# Side-chain chemistry at a minibinder interface with a four helix bundle protein

The exposed face of a helical bundle poses a mixed chemical problem. Its nonpolar side chains favor burial, whereas its charged groups give up water only at a cost, which a partner must repay with well-placed polar contacts. The target here, a four helix bundle protein from a Gemmatimonadota bacterium (possibly one domain of it), presented such a surface to an 86-residue minibinder. All structures and binding effects described were computed, and none was measured experimentally.

Target sequence: MGVQSYRDLTVWNTAVQLTLEVYRITESFPQSERFGLTSQLRRAAVSVASNIAEGHARSTRGEYRHLLSIARGSAIEVEVQLFLAEQIGYVQSSTLVKARGHCTSVSRMITSLKRAL

Starting binder: HDGDSPEDLLELLREVVEVEDEFKDLEQLKRAAQSDDPEVREALEALVAAQDDLDVAIARQKPLARLRRLLDRFRRAARRYRRATA

The predicted pose of the binder on its target:
Amino acid sequence: MGVQSYRDLTVWNTAVQLTLEVYRITESFPQSERFGLTSQLRRAAVSVASNIAEGHARSTRGEYRHLLSIARGSAIEVEVQLFLAEQIGYVQSSTLVKARGHCTSVSRMITSLKRAL
Amino acid sequence: HDGDSPEDLLELLREVVEVEDEFKDLEQLKRAAQSDDPEVREALEALVAAQDDLDVAIARQKPLARLRRLLDRFRRAARRYRRATA
Repeated sequence: MGVQSYRDLTVWNTAVQLTLEVYRITESFPQSERFGLTSQLRRAAVSVASNIAEGHARSTRGEYRHLLSIARGSAIEVEVQLFLAEQIGYVQSSTLVKARGHCTSVSRMITSLKRAL
Repeated sequence: HDGDSPEDLLELLREVVEVEDEFKDLEQLKRAAQSDDPEVREALEALVAAQDDLDVAIARQKPLARLRRLLDRFRRAARRYRRATA
């Protein structure tokens, strides 16, 4: 239960990788989205990893479960906004494969982690 | 990069998002881009340039030391912009 336990979580590391993928994907978005969809996607991705780490640092299981639920909501937001970006034509489906995989993995791992609490 | 940890990267990314959050109002940004005040326009241009440099460096996974320097530039540009539009 040391300071390093959330760093060892597969879910936390996957959320960091999701964030890096979101930065890579949104680099190609039109500049008109700089403070719109690009910003919203990056914020949602960062929120996933941030809430997992914050939840793990909390002193009660109830607080941890709550912050994990927020993290899962943020992962769903990333997934929805990547879908919208694809529908608008900013990005091709093939470019989203890794990010979508990370979203799915994070959501499943959060659900599993919450059940173990 | 041996000295770069995922948690330090995450903290940097959180800080970037916090700065970006200050600029969510698209109508304000449009007004700033069309301002008659050259300091407002120059501050916005500096903000956009600093953000672009940081975004590219993050996407290319540059070392944390470089990302920190670019974040410092972005923060300074954000402060300049806030002063110019206050």

Each variant was made from the parent sequence, meaning the best design up to that point. Residues belong to the binder unless assigned to the target.

## 1. p.Arg14Gln

With p.Arg14Gln the modelled interface improved, and the change was carried forward. The starting binder had no reliable placement on the target, whereas the variant docked with Gln14, in helix 1, hydrogen-bonded to target Ser50. A neutral amide may have suited this arginine-bearing target helix better than another positive charge.

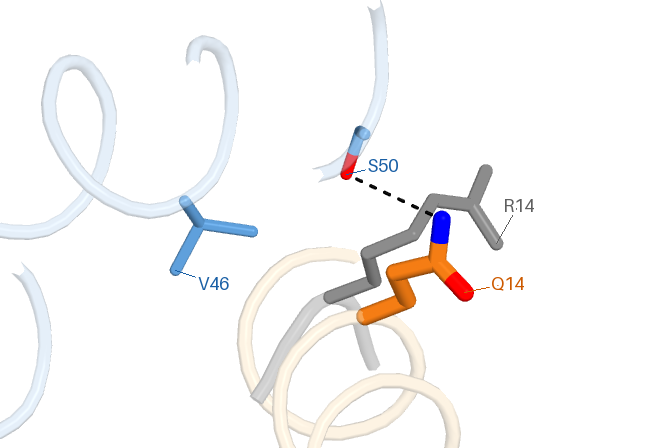
The p.Arg14Gln change, with the old side chain in gray, the new in orange, and target Val46 and Ser50 in blue. Here and below, any dashes link polar atoms that lie close in one sampled model; some don't hold up in repeat predictions, and the text doesn't count them.

## 2. p.Val48Tyr, p.Gln51His and p.Val56Arg

The helix 3 changes p.Val48Tyr, p.Gln51His and p.Val56Arg greatly improved the modelled interface and entered the parent sequence. Val48 had only grazed target Arg34; Tyr48 and His51 both lay against target Arg34 and Phe35, and His51 preserved the glutamine's hydrogen bond to that arginine. Position 56 still only brushed target Glu27. Helix 1 contacts also shifted, with Glu20 engaging target Phe35 and Ser39 and Gln14 losing its hydrogen bond. The added rings plausibly helped, although no change was isolated here.

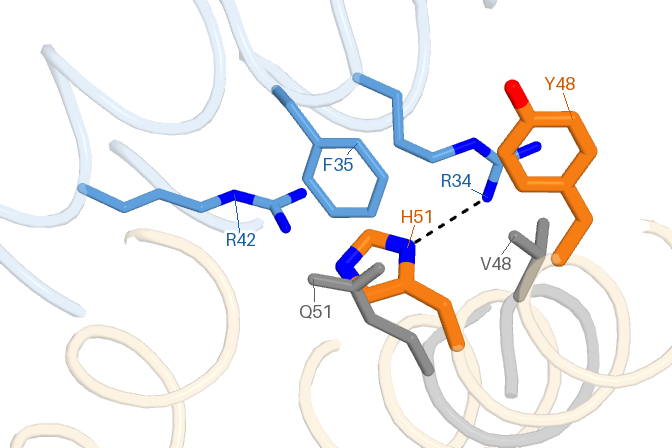
The p.Gln51His and p.Val48Tyr changes beside target Arg34, Phe35 and Arg42.

## 3. p.Leu13Lys

The p.Leu13Lys variant was predicted to bind far worse and was discarded. Leu13, in helix 1, had rested against target Tyr23 and Val46, and with lysine no dependable complex emerged. Burying a charge on this nonpolar patch was probably too costly.

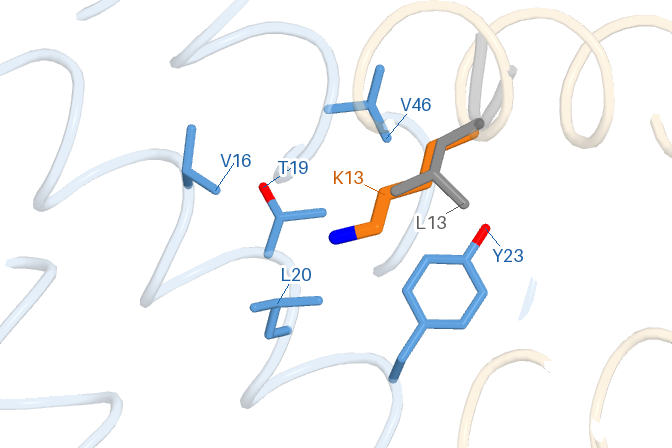
The p.Leu13Lys variant laid onto the parent's pose, near target Leu20, Tyr23 and Val46.

## 4. p.Val17Tyr

Predicted binding was essentially unchanged by p.Val17Tyr, which was not retained. In helix 1, tyrosine kept the valine's contact with target Arg43 and also reached target Val46, while Gln14 regained its hydrogen bond. The site apparently had room for a ring without rewarding it.

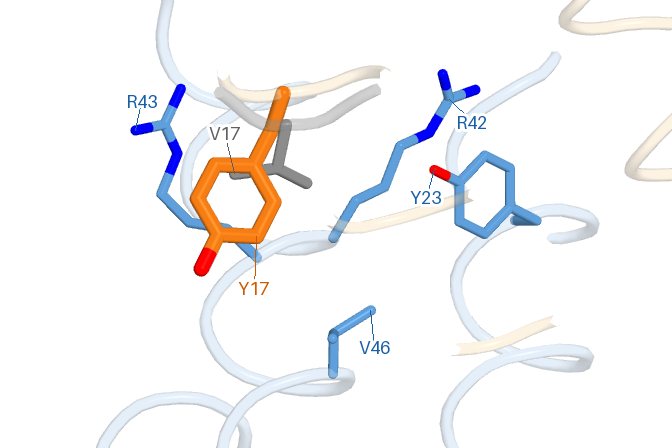
The p.Val17Tyr change with target Tyr23, Arg42, Arg43 and Val46.

## 5. p.Asp52Glu

The modelled interface deteriorated with p.Asp52Glu, so aspartate stayed. Asp52, in helix 3, had formed a salt bridge with target Arg34, whereas glutamate merely skimmed target Gln31 and Arg34. Glu20 also lost its hydrogen bond to target Ser39. Since charge was conserved, the extra methylene probably misplaced the carboxylate.

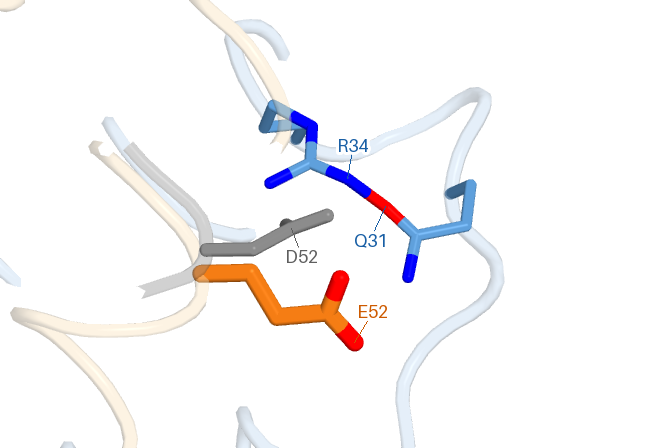
The p.Asp52Glu change beside target Gln31 and Arg34.

## 6. p.Leu10Ala, p.Asp21His and p.Tyr48Ile

Combining p.Leu10Ala, p.Asp21His and p.Tyr48Ile worsened predicted binding, and the parent sequence stood. In helix 1, Leu10 had spanned target Trp12, Val46, Ala49 and Ser50, but alanine reached only the tryptophan. His21 replaced a salt bridge to target Arg43 with a hydrogen bond and packing, and Ile48 lost target Phe35. Reduced nonpolar coverage was a likely, though unisolated, cause.

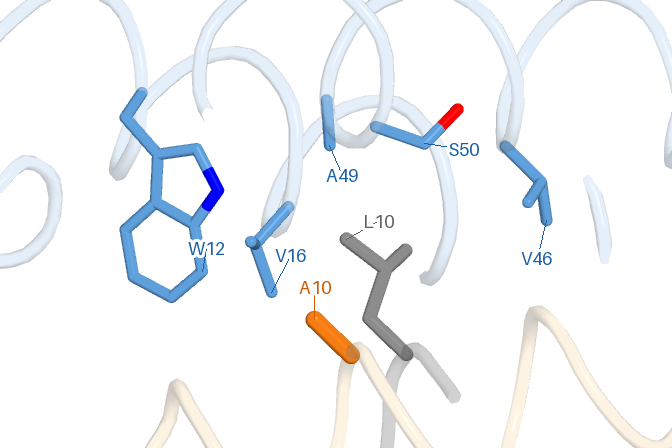
The p.Leu10Ala change with target Trp12, Val46, Ala49 and Ser50.

## 7. p.Tyr48Phe

The p.Tyr48Phe variant was predicted to bind worse and was set aside. Phenylalanine still met target Arg34 and Phe35, so local contacts did not explain the value of the hydroxyl. Loss of the hydrogen bond between Glu20 and target Ser39 hinted at a shift in docking.

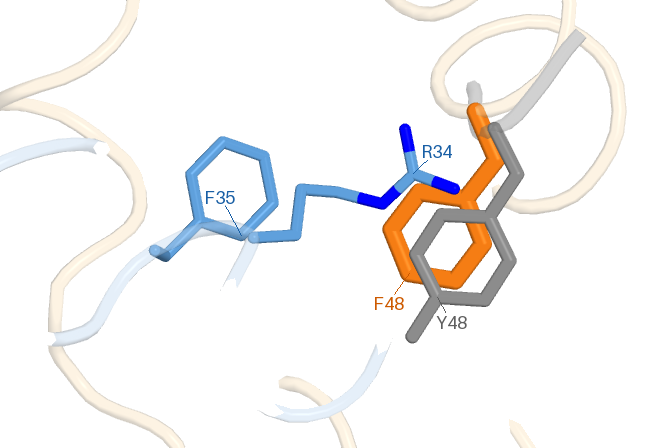
The p.Tyr48Phe change beside target Arg34 and Phe35.

## 8. p.Pro6Trp, p.Glu7Lys and p.Glu20Lys

Together, p.Pro6Trp, p.Glu7Lys and p.Glu20Lys in helix 1 made the modelled interface deteriorate, and none was kept. Position 6 moved from target Trp12 to target Asn13 and Val16. Lys7 touched target Trp12 but lacked the glutamate's hydrogen bond to target Tyr6, while Lys20 gave up target Ser39 and sat near target Arg42. Repulsion between these neighboring positive charges may have contributed.

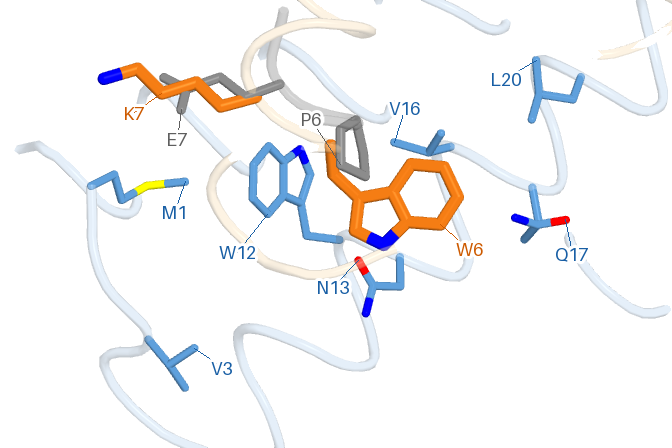
The p.Pro6Trp and p.Glu7Lys changes near target Trp12, Asn13 and Val16.

## 9. p.Leu10Val, p.Arg56Glu and p.Arg60Gln

A variant carrying p.Leu10Val, p.Arg56Glu and p.Arg60Gln was predicted to bind worse and was dropped. The shorter Val10 retained target Trp12 and Ala49 but missed target Val46 and Ser50. In helix 3, Gln60 forfeited the salt bridge to target Glu27, and position 56 remained peripheral. Either the lost packing or the lost ion pair could have been responsible.

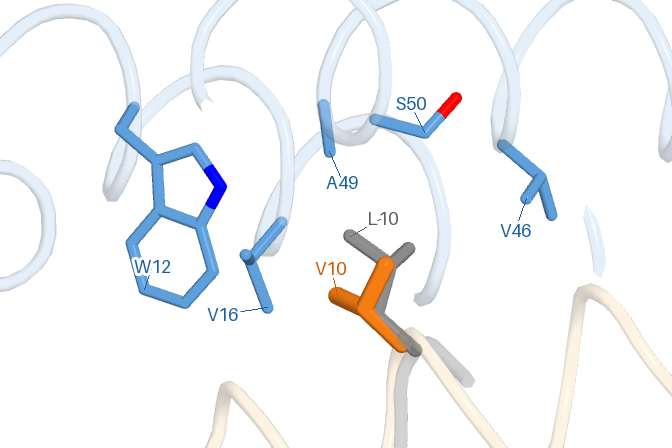
The p.Leu10Val change with target Trp12, Val46, Ala49 and Ser50.

## 10. p.Asp52Ser

The modelled interface held steady with p.Asp52Ser, leaving the parent sequence in place. Serine exchanged the salt bridge to target Arg34 for a hydrogen bond. Read alongside the glutamate result, this suggested that a short, well-placed polar group mattered more than charge.

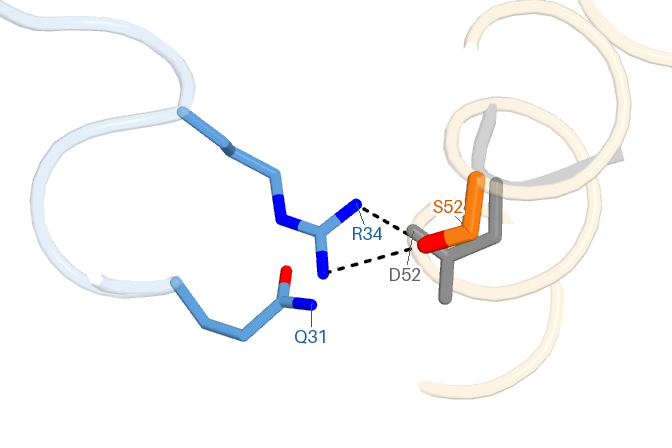
The p.Asp52Ser change beside target Gln31 and Arg34.

## 11. p.Asp21Met

Introducing p.Asp21Met made no appreciable difference to predicted binding, and it was not adopted. Methionine lay along target Arg43 in place of the salt bridge, and Gln14 recovered its bond to target Ser50. An exposed ion pair often yields little net energy, which may explain the even exchange.

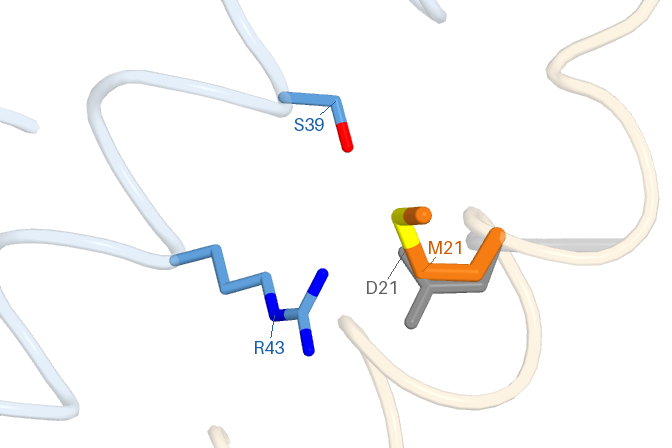
The p.Asp21Met change with target Ser39 and Arg43.

## 12. p.Leu29Val

The p.Leu29Val variant was predicted to bind about as well as the parent sequence, which was retained. Shortening this helix 2 residue removed its contact with target Phe35, but Leu26 reached the ring instead, perhaps compensating. Glu20 traded its bond to target Ser39 for a salt bridge with target Arg42.

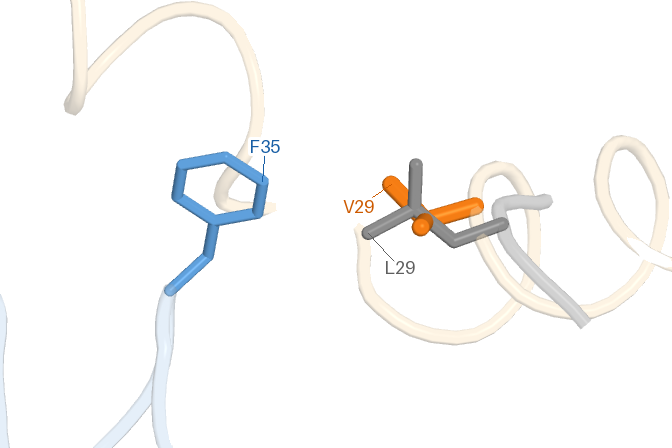
The p.Leu29Val change beside target Phe35.

## 13. p.Tyr48Trp

With p.Tyr48Trp the modelled interface deteriorated sharply, and tyrosine was kept. Tyr48 had fitted against target Arg34 and Phe35, but the tryptophan variant could not be placed reliably. The fused ring was possibly too bulky, and aromatic character alone appeared insufficient.

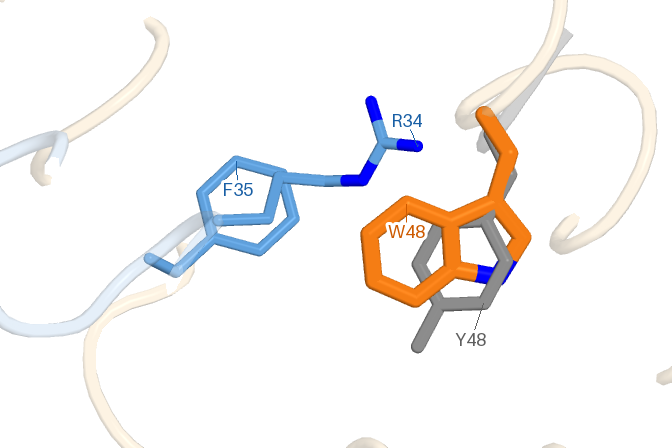
The p.Tyr48Trp change with target Arg34 and Phe35.

## 14. p.Phe23Arg

Predicted binding became far worse with p.Phe23Arg, which was rejected. Phe23, in helix 1, had contacted target Phe35, and its replacement left no well-defined binding mode. Arginine presumably disrupted the nonpolar cluster around that ring while adding charge to an already basic region.

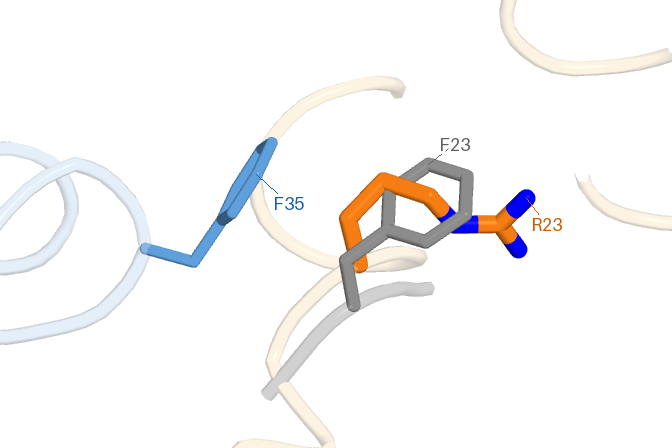
The p.Phe23Arg change beside target Phe35.

## 15. p.Asp55Ser

The p.Asp55Ser variant was predicted to bind far better and became the parent sequence. In helix 3, a salt bridge to target Arg42 gave way to a hydrogen bond. Glu7, Leu26 and Ala59 gained packing against target Arg7, Phe35 and Tyr23, respectively, although His51 lost its hydrogen bond and Gln14 left target Val46. The small, neutral serine may have been cheaper to desolvate and let the helices settle more favorably.

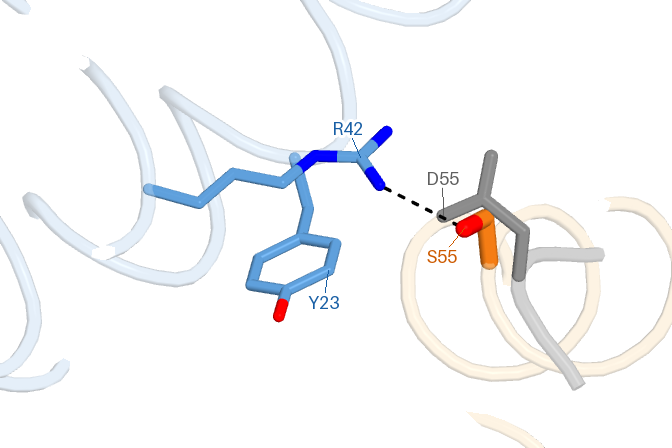
The p.Asp55Ser change with target Tyr23 and Arg42.

## 16. p.Val17Lys

The modelled interface deteriorated after p.Val17Lys, so valine remained. In this parent, Val17 touched target Arg43 and Val46, whereas lysine kept only the arginine. Unlike the tolerated tyrosine, it left the nonpolar neighbor uncovered and introduced a positive charge, either of which could have been costly.

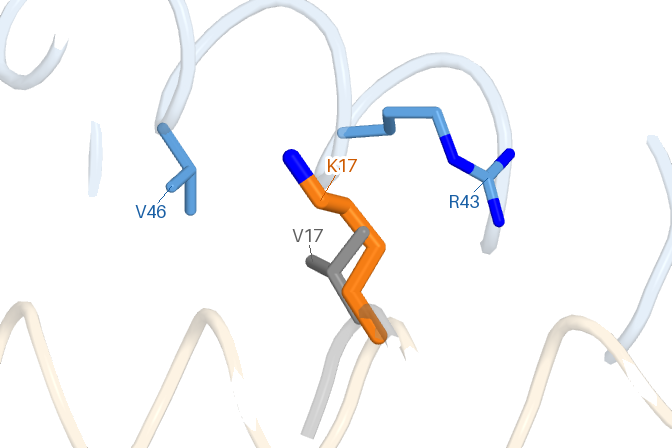
The p.Val17Lys change beside target Arg43 and Val46.

## 17. p.Leu10Ala

On its own, p.Leu10Ala worsened predicted binding and was not carried forward. Alanine held target Trp12 but lost target Ala49, and nearby Glu7 lost its packing against target Tyr6 and Arg7 and its salt bridge to the latter. Leucine's bulk therefore seemed to anchor the start of helix 1.

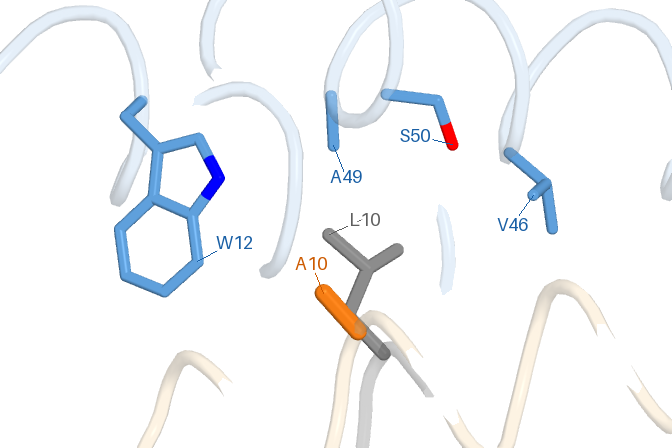
The p.Leu10Ala change among target Trp12, Val46, Ala49 and Ser50.

## 18. p.Asp21Ala, p.Leu29Lys and p.Arg60Tyr

With p.Asp21Ala, p.Leu29Lys and p.Arg60Tyr, the modelled interface deteriorated severely, and the variant was discarded. Position 21 only grazed target Arg43 before and after. Lys29 and Leu26 both lost target Phe35, Tyr60 could not replace the salt bridge to target Glu27, and Glu20 lost its bond to target Ser39. Because valine had been tolerated at position 29, charge there may have mattered more than losing leucine, but the changes were not separated.

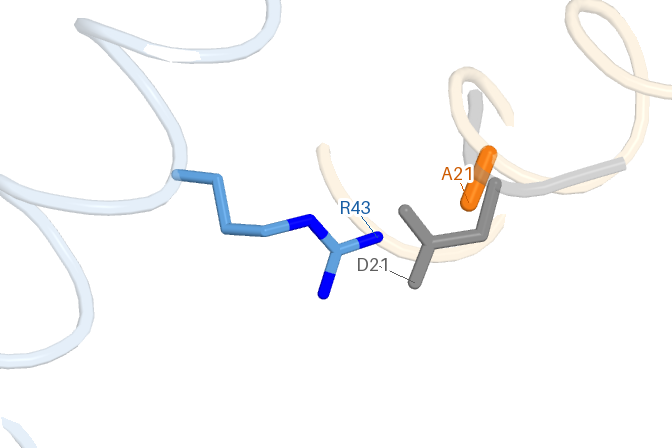
The p.Asp21Ala change beside target Arg43.

## The resulting design and the preferences of the site

Variant 15 was the best overall and was predicted to bind far better than the starting design, in a confidently modelled complex. It carried p.Arg14Gln, p.Val48Tyr, p.Gln51His, p.Asp55Ser and p.Val56Arg.

Final binder: HDGDSPEDLLELLQEVVEVEDEFKDLEQLKRAAQSDDPEVREALEALYAAHDDLSRAIARQKPLARLRRLLDRFRRAARRYRRATA

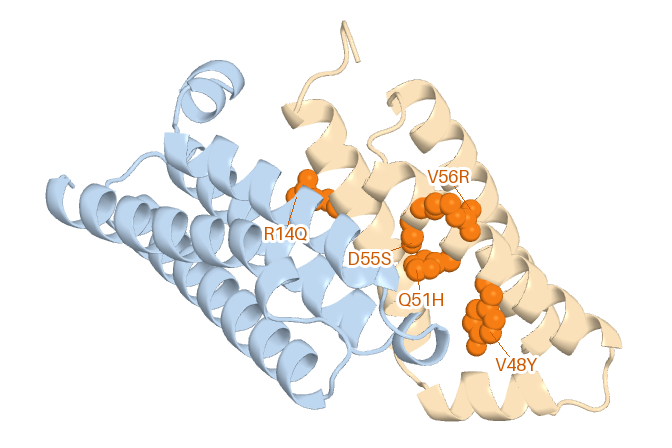
The final complex, with the target in pale blue, the binder in pale orange, and side chains differing from the start as orange spheres.

Along helix 1, the predictions favored leucine at positions 10 and 13, covering target Trp12, Ala49 and Tyr23, with glutamine at 14 and an uncharged residue at 17. Around target Phe35 they favored Phe23 and specifically tyrosine at 48, in a cluster completed by Leu26, Leu29 and His51.

Facing target Arg34 and Arg42, short polar side chains were preferred: aspartate or serine at 52, and serine at 55. Salt bridges to the target's arginines were thus not automatically beneficial. Glu7, Glu20 and Arg60 appeared worth keeping, although they were altered only in combinations. The predictions argued against positive charge at 13, 14, 17 or 23, a smaller side chain at 10, a longer acid at 52, and phenylalanine or tryptophan at 48.